The target was a bacterial BFN domain-containing protein.

Target sequence: MNTSVIQVTVKGVMPTVNGCAVFLGNDDKVFVIYVDHSVGNAISMAINGVKKERPLTHDLISSMLIGLEAKISRIVINDKQESTFFARIFIEMSNEVDTKIIELDARPSDSIVLSLQNNVPIYVAEQVFTTTEDMSSILERVLKQQSDEQEGK

Starting minibinder sequence: MRRVEVEFDFSSDSIARVAEEGMDVLERELRRAGRADVLSAAFLALLFYIDDIDEDDGVSKSITYRRIDADGRVVTGTFRKTPDDRLIVRIE

The predicted pose of the binder on its target:
Amino acid sequence: MNTSVIQVTVKGVMPTVNGCAVFLGNDDKVFVIYVDHSVGNAISMAINGVKKERPLTHDLISSMLIGLEAKISRIVINDKQESTFFARIFIEMSNEVDTKIIELDARPSDSIVLSLQNNVPIYVAEQVFTTTEDMSSILERVLKQQSDEQEGK
Amino acid sequence: MRRVEVEFDFSSDSIARVAEEGMDVLERELRRAGRADVLSAAFLALLFYIDDIDEDDGVSKSITYRRIDADGRVVTGTFRKTPDDRLIVRIE
Repeated sequence: MNTSVIQVTVKGVMPTVNGCAVFLGNDDKVFVIYVDHSVGNAISMAINGVKKERPLTHDLISSMLIGLEAKISRIVINDKQESTFFARIFIEMSNEVDTKIIELDARPSDSIVLSLQNNVPIYVAEQVFTTTEDMSSILERVLKQQSDEQEGK
Repeated sequence: MRRVEVEFDFSSDSIARVAEEGMDVLERELRRAGRADVLSAAFLALLFYIDDIDEDDGVSKSITYRRIDADGRVVTGTFRKTPDDRLIVRIE
């Protein structure tokens, strides 16, 4: 019950040959989660607001929640075992009398896509955040080098 | 095409430190070789390889990365961890 959380945002999404690096963090620290290329692409589209004529899987999930009169309230990356992160999605179902909270285990990658699509906050359990390495300078260096290359420097 | 070969210590427990040190070496050597145009691709290939390096014990992996711009340039990196925890990187 006393689990502290830290709010984070997506700071960068960097595609690789075999997958995608997703940088999450705040002003103090940025850490990285590696996801497969297809989910990384979905995260990038959600950040950039790209719309498609046909719904993707995450779009379908959001539509199903609307039909069930439920909504995602938040996402929490709540555990890390070795190099693997775990997440939970919190869903609220409310009527005039009651509010019911549903917690689902989910992949961090899917959770991040749904958070962006539904405009809800992403949290990281404090004990998880503390164990991550700070990749802020690494992210800044990659972004600067990419910018320099596009400007012909 | 000019080849760049570098060696650096991979014995650190910190992936961020290995990444910083590897990027420093790659930047120095690629700039010296006139290959600064592929630095961002080389950085990304290094980051991807470091995430998986504990599974490689002396086996070379070839990572090919195509630059996104219209030039279509290709960076091929071969990454090998030695038994004494050194990383040998060859960029072509």

Every structure and outcome here reflects a computed view of the interface, not a laboratory measurement.

## Candidate 1: positions 39 and 55

The binder received p.Leu39Ile and p.Glu55Lys, both in its second helix. Leu39 lay against target Gln145 and shared a backbone hydrogen bond with target Glu149, while Glu55 had no steady partner.

The pair was predicted to be beneficial and became the running best. Ile39 kept leucine's contacts, Lys55 grazed target Ser83, and binder Phe43 gained packing against target Val142. Either the branched isoleucine or the reversed charge may have improved the fit, but their effects were not separated.

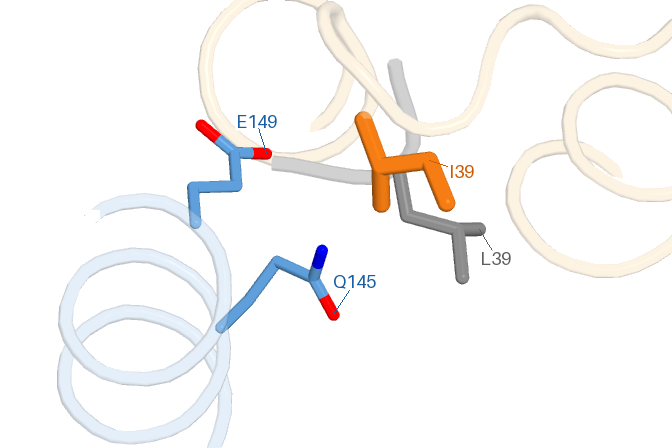
The p.Leu39Ile swap beside target Gln145 and Glu149, with the old side chain gray, the new one orange and target residues blue. Dashes in these pictures mark polar contacts in a single prediction; the description keeps to bonds found in a majority of the models.

## Candidate 2: position 10

The swap p.Phe10Tyr added a hydroxyl to a binder loop residue that made no lasting contact with the target.

Predicted affinity was higher, and the swap was kept. Tyr10 did not engage the target either, and a salt bridge between binder Arg67 and target Glu149 disappeared. The contacts did not explain the gain.

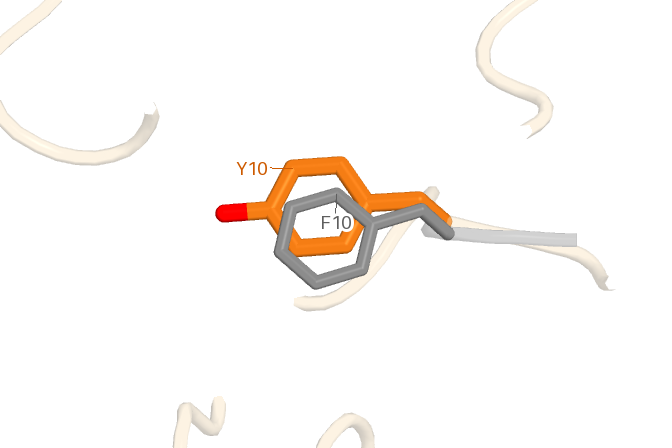
The p.Phe10Tyr swap, with no target residue near enough to draw.

## Candidate 3: positions 16, 20, 40 and 47

This candidate combined p.Ala16Met, p.Glu20Arg, p.Ser40Val and p.Leu47Ile. In the binder's first helix, Ala16 met target Glu133 through packing and a backbone hydrogen bond, while Glu20 touched target Ile138 and formed a salt bridge with target Arg141. In the second helix, Ser40 rested against target Gln145 and Gln146 and hydrogen-bonded to target Glu149, and Leu47 leaned on target Ile138.

The combination underperformed severely in silico and was discarded. No reliable binding pose emerged. Arg20 may have repelled target Arg141, but no single swap could be blamed.

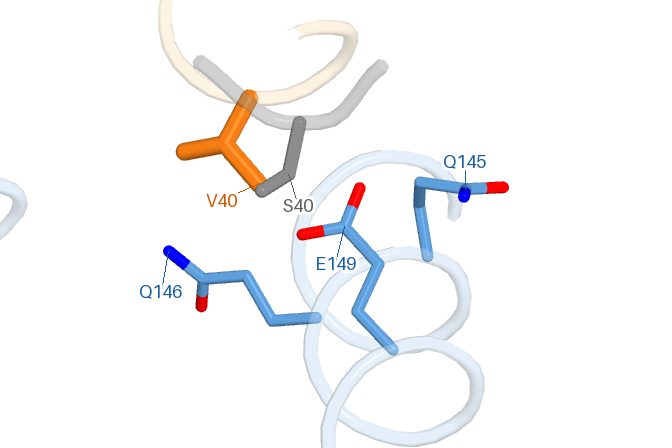
The p.Ser40Val swap overlaid on the earlier design's pose, near target Gln145, Gln146 and Glu149.

## Candidate 4: position 40

On its own, p.Ser40Leu replaced the small binder serine that sat against target Gln145 and Gln146 and hydrogen-bonded to target Glu149.

The swap was computed to be highly unfavorable, so Ser40 stayed. The binder could not be placed with confidence. Losing the hydroxyl or adding bulk may have been more than this particular version of the binder could absorb.

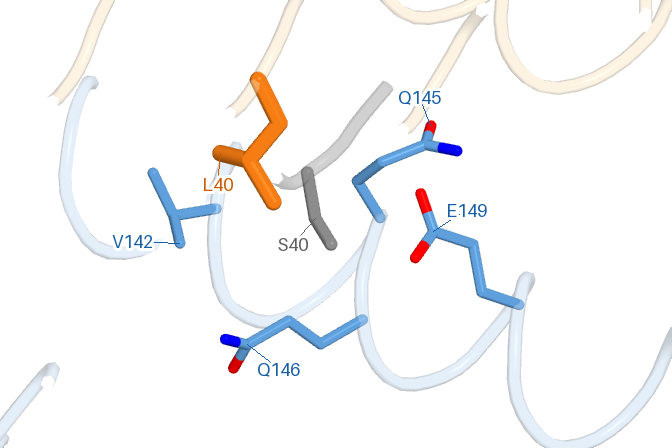
The p.Ser40Leu swap overlaid on the earlier design's pose, near target Val142, Gln145, Gln146 and Glu149.

## Candidate 5: position 16

Near the start of the binder's first helix, p.Ala16Trp replaced an alanine that touched target Glu133 and shared a backbone hydrogen bond with it.

Predicted affinity was far lower, and the swap was dropped. The modelled pose was uncertain. A backbone hydrogen bond requires the chains to approach closely, which a bulky indole ring plausibly prevented.

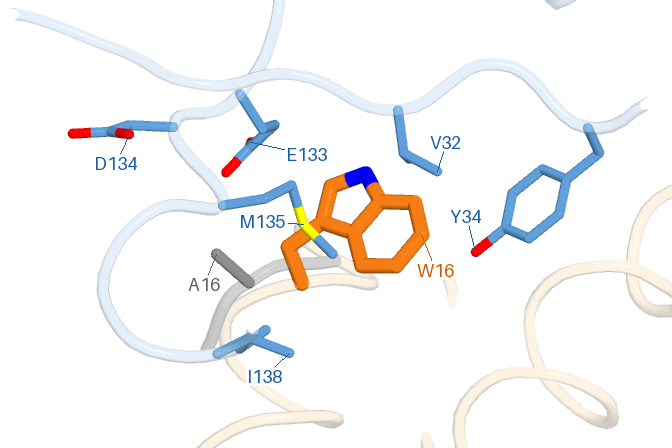
The p.Ala16Trp swap among target Val32, Tyr34, Glu133, Asp134, Met135 and Ile138.

## Candidate 6: position 14

The swap p.Ser14Asp changed the loop just before the binder's first helix, where serine hydrogen-bonded to target Glu133.

It was predicted to be strongly deleterious and was not retained. No dependable pose was found. Aspartate replaced a hydrogen bond donor with a negative charge, so it probably both lost the bond and repelled the target's glutamate.

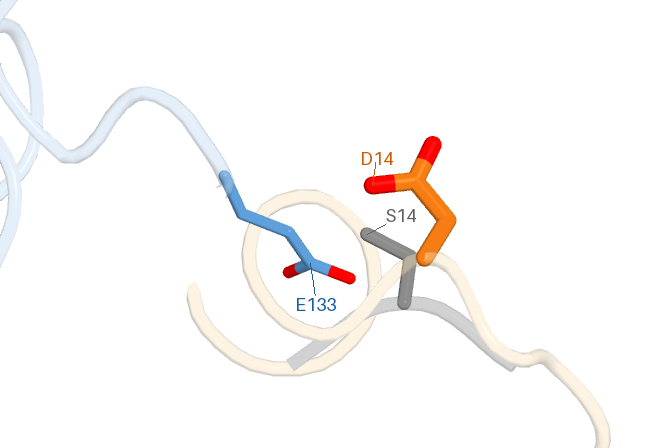
The p.Ser14Asp swap beside target Glu133.

## Candidate 7: positions 39 and 48

The binder's second helix took p.Ile39Ser and p.Phe48Ile. Ile39 contacted target Gln145 and Glu149, while Phe48 covered a target patch formed by Thr16, Gly19, Cys20, Ala21 and Tyr34.

In silico, the pair underperformed by a wide margin, leaving the running best unchanged. The new contacts could not be assigned reliably. Both swaps removed nonpolar surface, and isoleucine may have been unable to span the patch as the flat ring had, though neither swap was tested alone.

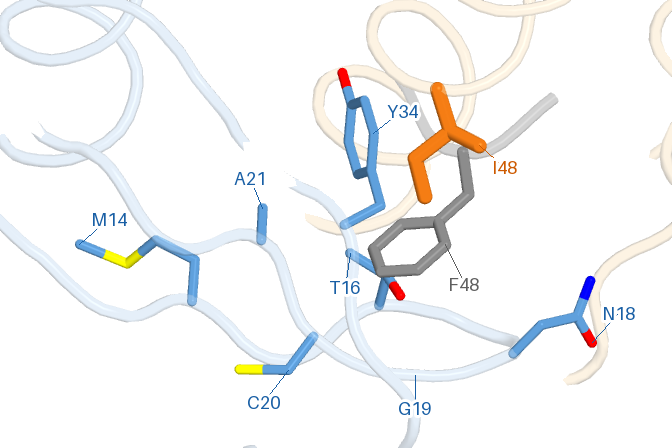
The p.Phe48Ile swap near target Met14, Thr16, Asn18, Gly19, Cys20, Ala21 and Tyr34.

## Candidate 8: positions 14 and 39

Here p.Ser14Gln came with p.Ile39Tyr. Binder Ser14 hydrogen-bonded to target Glu133, and binder Ile39 lay against target Gln145 with a backbone hydrogen bond to target Glu149.

The pair was computed to be very unfavorable, and neither swap went forward. The complex had no trustworthy pose. Glutamine can donate a hydrogen bond but may have been too long for serine's place, or tyrosine may have fitted poorly against the target helix.

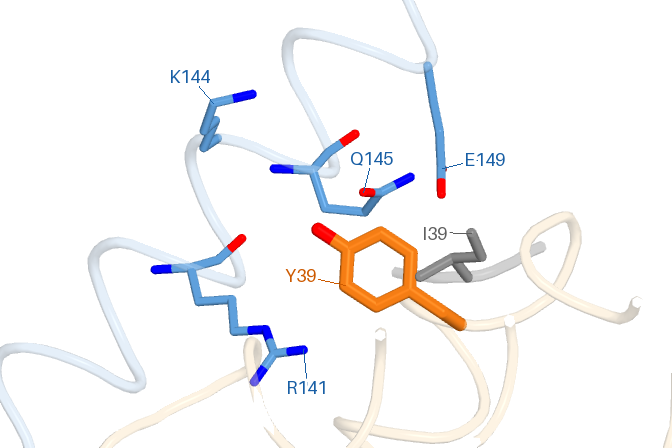
The p.Ile39Tyr swap overlaid on the earlier design's pose, near target Arg141, Lys144, Gln145 and Glu149.

## Candidate 9: position 39

The swap p.Ile39Asn put a polar amide where the binder's isoleucine met target Gln145 and, through a backbone hydrogen bond, target Glu149.

Predicted affinity was lower, so Ile39 remained. Asn39 hydrogen-bonded to target Glu149 but lost the packing against target Gln145, and the pose shifted. Binder Ser40 traded its packing against target Gln145 and Gln146 for a hydrogen bond to the former. Binder Met23 left target Ile138, while binder Phe48 reached target Met14 and Phe23. Nonpolar packing at position 39 probably helped seat the binder, and the new contacts apparently did not compensate.

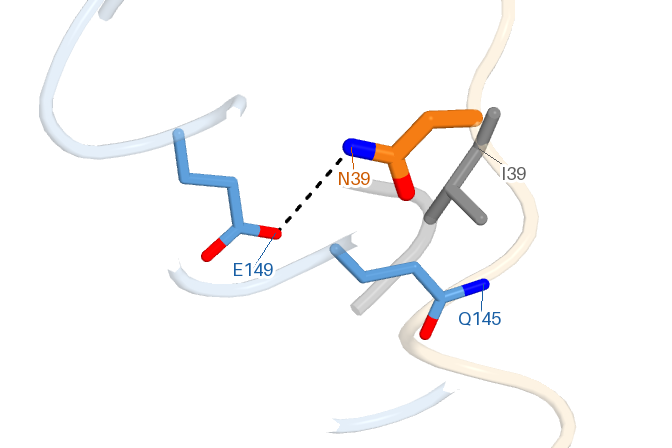
The p.Ile39Asn swap beside target Gln145 and Glu149.

## Candidate 10: position 19

In the binder's first helix, p.Ala19Gly removed a methyl group that rested on target Ile138.

This was predicted to be deleterious and was set aside. Gly19 only skimmed the target's isoleucine. The lost hydrophobic contact was a likely cause, perhaps compounded by glycine's tendency to destabilize helices.

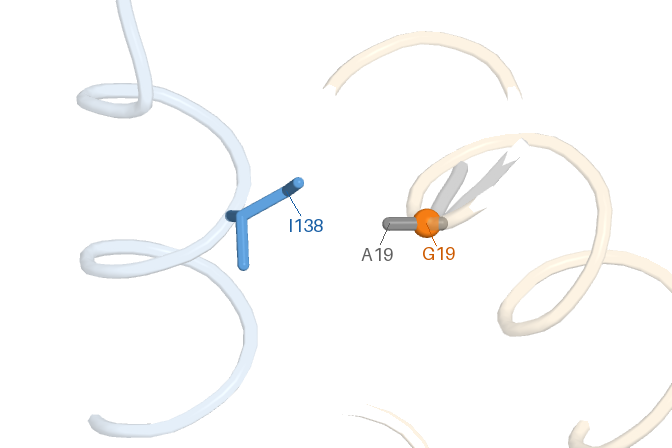
The p.Ala19Gly swap beside target Ile138.

## Candidate 11: positions 1, 17, 50 and 65

This candidate carried p.Met1Arg at the binder's N-terminus, p.Arg17Lys in its first helix, p.Ile50Leu in its second helix and p.Tyr65Glu in its second strand. Tyr65 brushed target Asn18, and the others had no persistent target contact.

The set outperformed the running best in silico, and all four swaps were carried forward. Glu65 settled against target Val17 and hydrogen-bonded to target Asn18, while the other new residues remained unengaged. A firmer hold on that target loop was a plausible reason, but the gain belonged to the whole set.

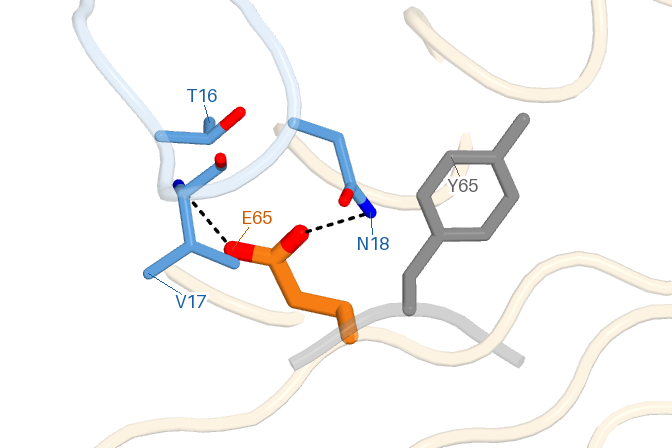
The p.Tyr65Glu swap near target Thr16, Val17 and Asn18.

## Candidate 12: position 47

The swap p.Leu47Met altered a residue of the binder's second helix that leaned on target Ile138 and shared a backbone hydrogen bond with target Tyr34.

It was predicted to be neutral, and Leu47 stayed. Met47 preserved those contacts and also reached target Phe23. The site appeared to accept either hydrophobic side chain, with methionine's extra reach perhaps offset by its flexibility.

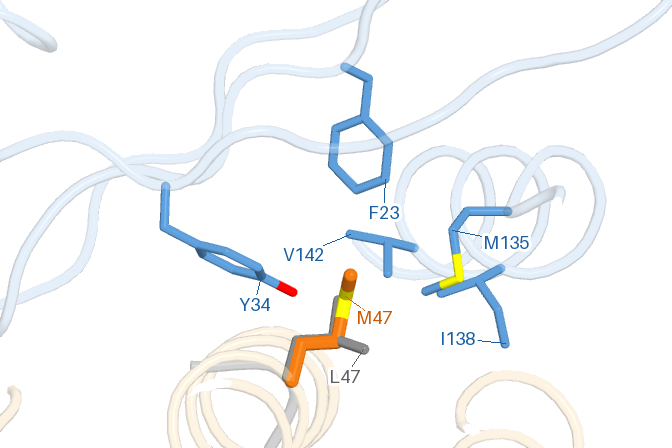
The p.Leu47Met swap among target Phe23, Tyr34, Met135, Ile138 and Val142.

## Candidate 13: positions 39 and 51

In the binder's second helix, p.Ile39Leu restored the starting residue and p.Asp51Ile removed a charge. Ile39 contacted target Gln145 and Glu149, and Asp51 lay against target Tyr34.

The pair was computed to be unfavorable and was not kept. Leu39 made the same contacts as isoleucine, whereas Ile51 touched target Val32 instead of Tyr34. Binder Arg31 lost a hydrogen bond to target Gln145, and binder Phe43 lost its packing against target Val142. That packing had first appeared alongside Ile39, which suggested a link, but the change at position 51 could equally have caused the decline.

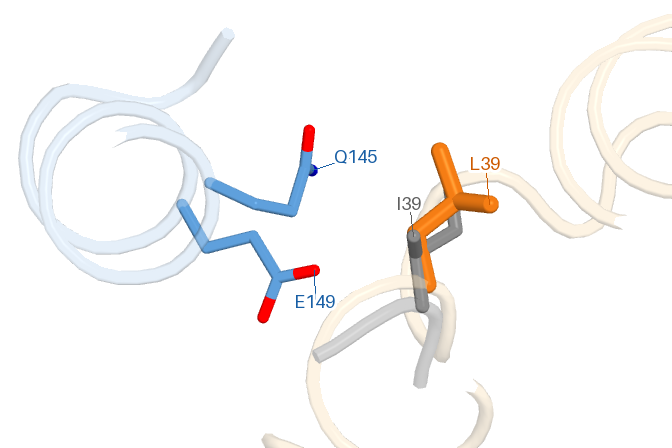
The p.Ile39Leu swap beside target Gln145 and Glu149.

## Candidate 14: position 65

With p.Glu65Phe, an aromatic ring returned to the binder strand where glutamate touched target Val17 and hydrogen-bonded to target Asn18.

Predicted affinity was about the same, so the running best kept Glu65. Phe65 made only glancing contact with those target residues, while binder Leu47 gained packing against target Tyr34. Either that packing compensated or the hydrogen bond contributed little, a further reason not to credit Glu65 alone for candidate 11.

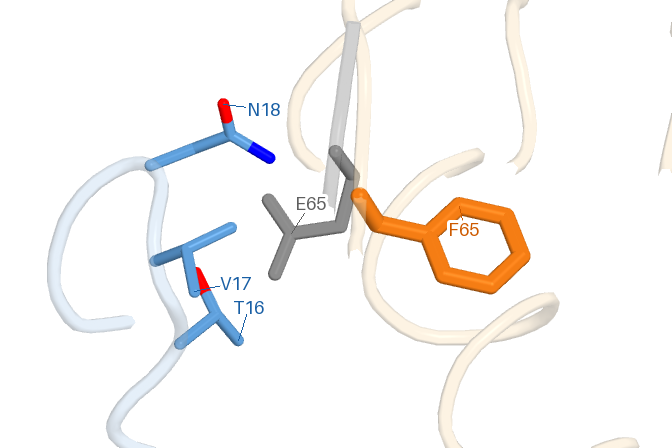
The p.Glu65Phe swap near target Thr16, Val17 and Asn18.

## Candidate 15: position 40

The swap p.Ser40Leu recurred, now on a binder carrying the swaps from candidate 11. Ser40 still lay against target Gln145 and Gln146 and hydrogen-bonded to target Glu149.

This time it was predicted to be beneficial and joined the running best. Leu40 retained the packing and the backbone hydrogen bond, giving up serine's side-chain bond. Binder Arg31 lost its hydrogen bond to target Gln145, and binder Phe43 came away from target Val142. Leucine may have covered the target's glutamines more fully, but the contacts did not explain the reversal from candidate 4. The swap's effect apparently depended on the rest of the binder.

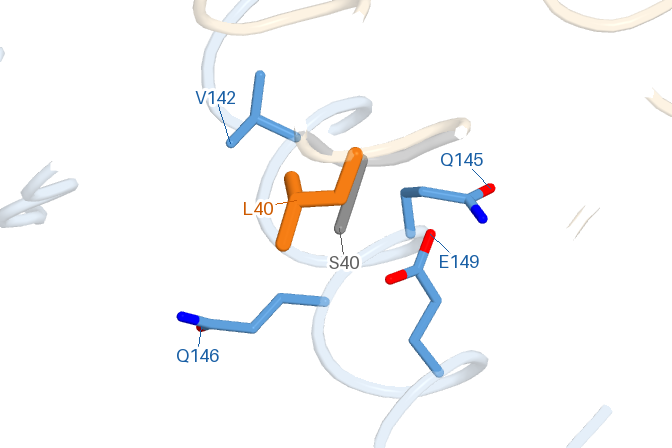
The p.Ser40Leu swap near target Val142, Gln145, Gln146 and Glu149.

## Candidate 16: position 25

The swap p.Val25Leu enlarged a residue in the binder's first helix that had no stable contact with the target.

The change was computed to be favorable and was adopted. Leu25 also stayed out of the interface, so the contacts offered no explanation. Leucine generally suits helices better than valine and may have steadied the binder's fold.

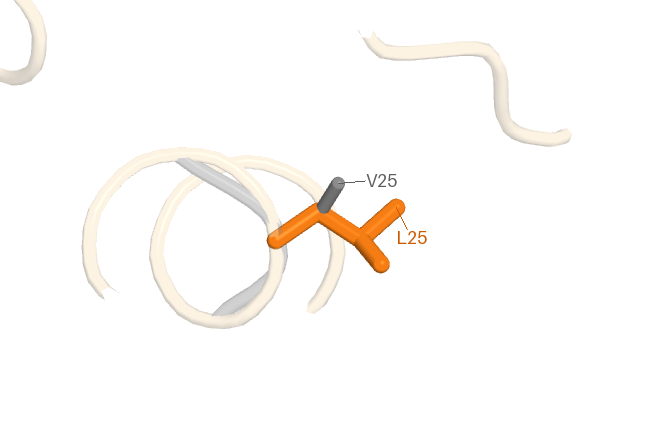
The p.Val25Leu swap, with no target residue close enough to show.

## Candidate 17: position 24

In the binder's first helix, p.Asp24Leu replaced an aspartate that formed a salt bridge with target Arg141.

Predicted affinity was much lower, and Asp24 was retained. No convincing pose remained. Leucine cannot pair with arginine's charge, so the lost salt bridge was the likely cause.

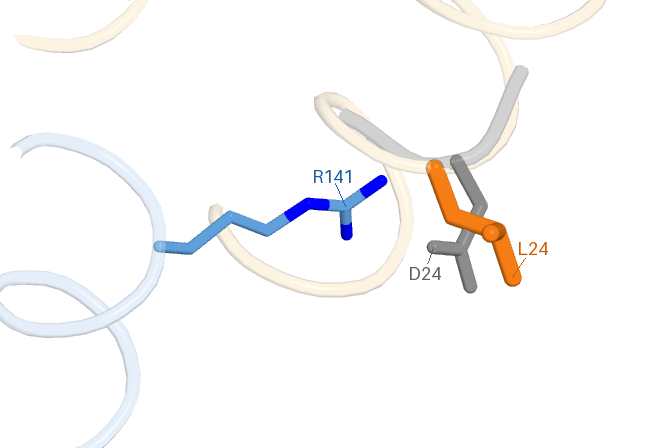
The p.Asp24Leu swap overlaid on the earlier design's pose, beside target Arg141.

## The overall best design

Candidate 16 was the overall best. It far outperformed the starting design in silico, and its interface was predicted with confidence. It carried p.Met1Arg, p.Phe10Tyr, p.Arg17Lys, p.Val25Leu, p.Leu39Ile, p.Ser40Leu, p.Ile50Leu, p.Glu55Lys and p.Tyr65Glu.

Final sequence: RRRVEVEFDYSSDSIAKVAEEGMDLLERELRRAGRADVILAAFLALLFYLDDIDKDDGVSKSITERRIDADGRVVTGTFRKTPDDRLIVRIE

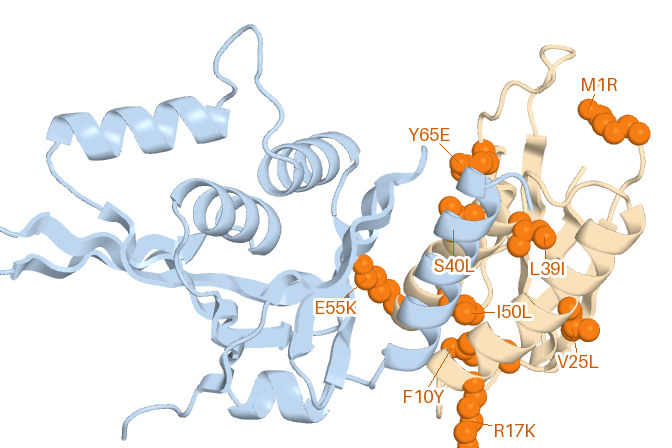
The whole final complex, with the target pale blue, the binder pale orange and side chains that differ from the start as orange spheres.

## What the predictions favored

Around the binder's first helix, the predictions favored small residues near target Glu133: a hydrogen-bonding serine at position 14 and alanine at 16, with backbone hydrogen bonds from positions 15 and 16. Binder Ala19, Glu20 and Met23 covered target Ile138, while acidic Asp24 and Glu27 paired with target Arg141.

Along the second helix, they favored mostly hydrophobic side chains. Binder Ile39, Leu40 and Phe43 lay against the target helix around Gln145, although Leu40 helped only in the later background. Binder Leu44 met target Met14, Thr16 and Val142. Position 47 accepted leucine or methionine beside target Ile138, and the ring of binder Phe48 covered target Gly19, Cys20 and Tyr34. Farther along, binder Asp51 touched target Tyr34, and binder Asp54 and Lys55 reached target Ser83. Beyond the helices, position 65 tolerated glutamate or phenylalanine.

Single swaps in the binder argued for avoiding a negative charge at 14, a bulky ring at 16, glycine at 19, a hydrophobic replacement for the acid at 24 and asparagine at 39. Arg20, Ile48 and Ile51 appeared only in unfavorable combinations, so the evidence against them was weaker. The predictions also favored binder Tyr10 and Leu25, which suggested that positions outside the interface deserved attention too.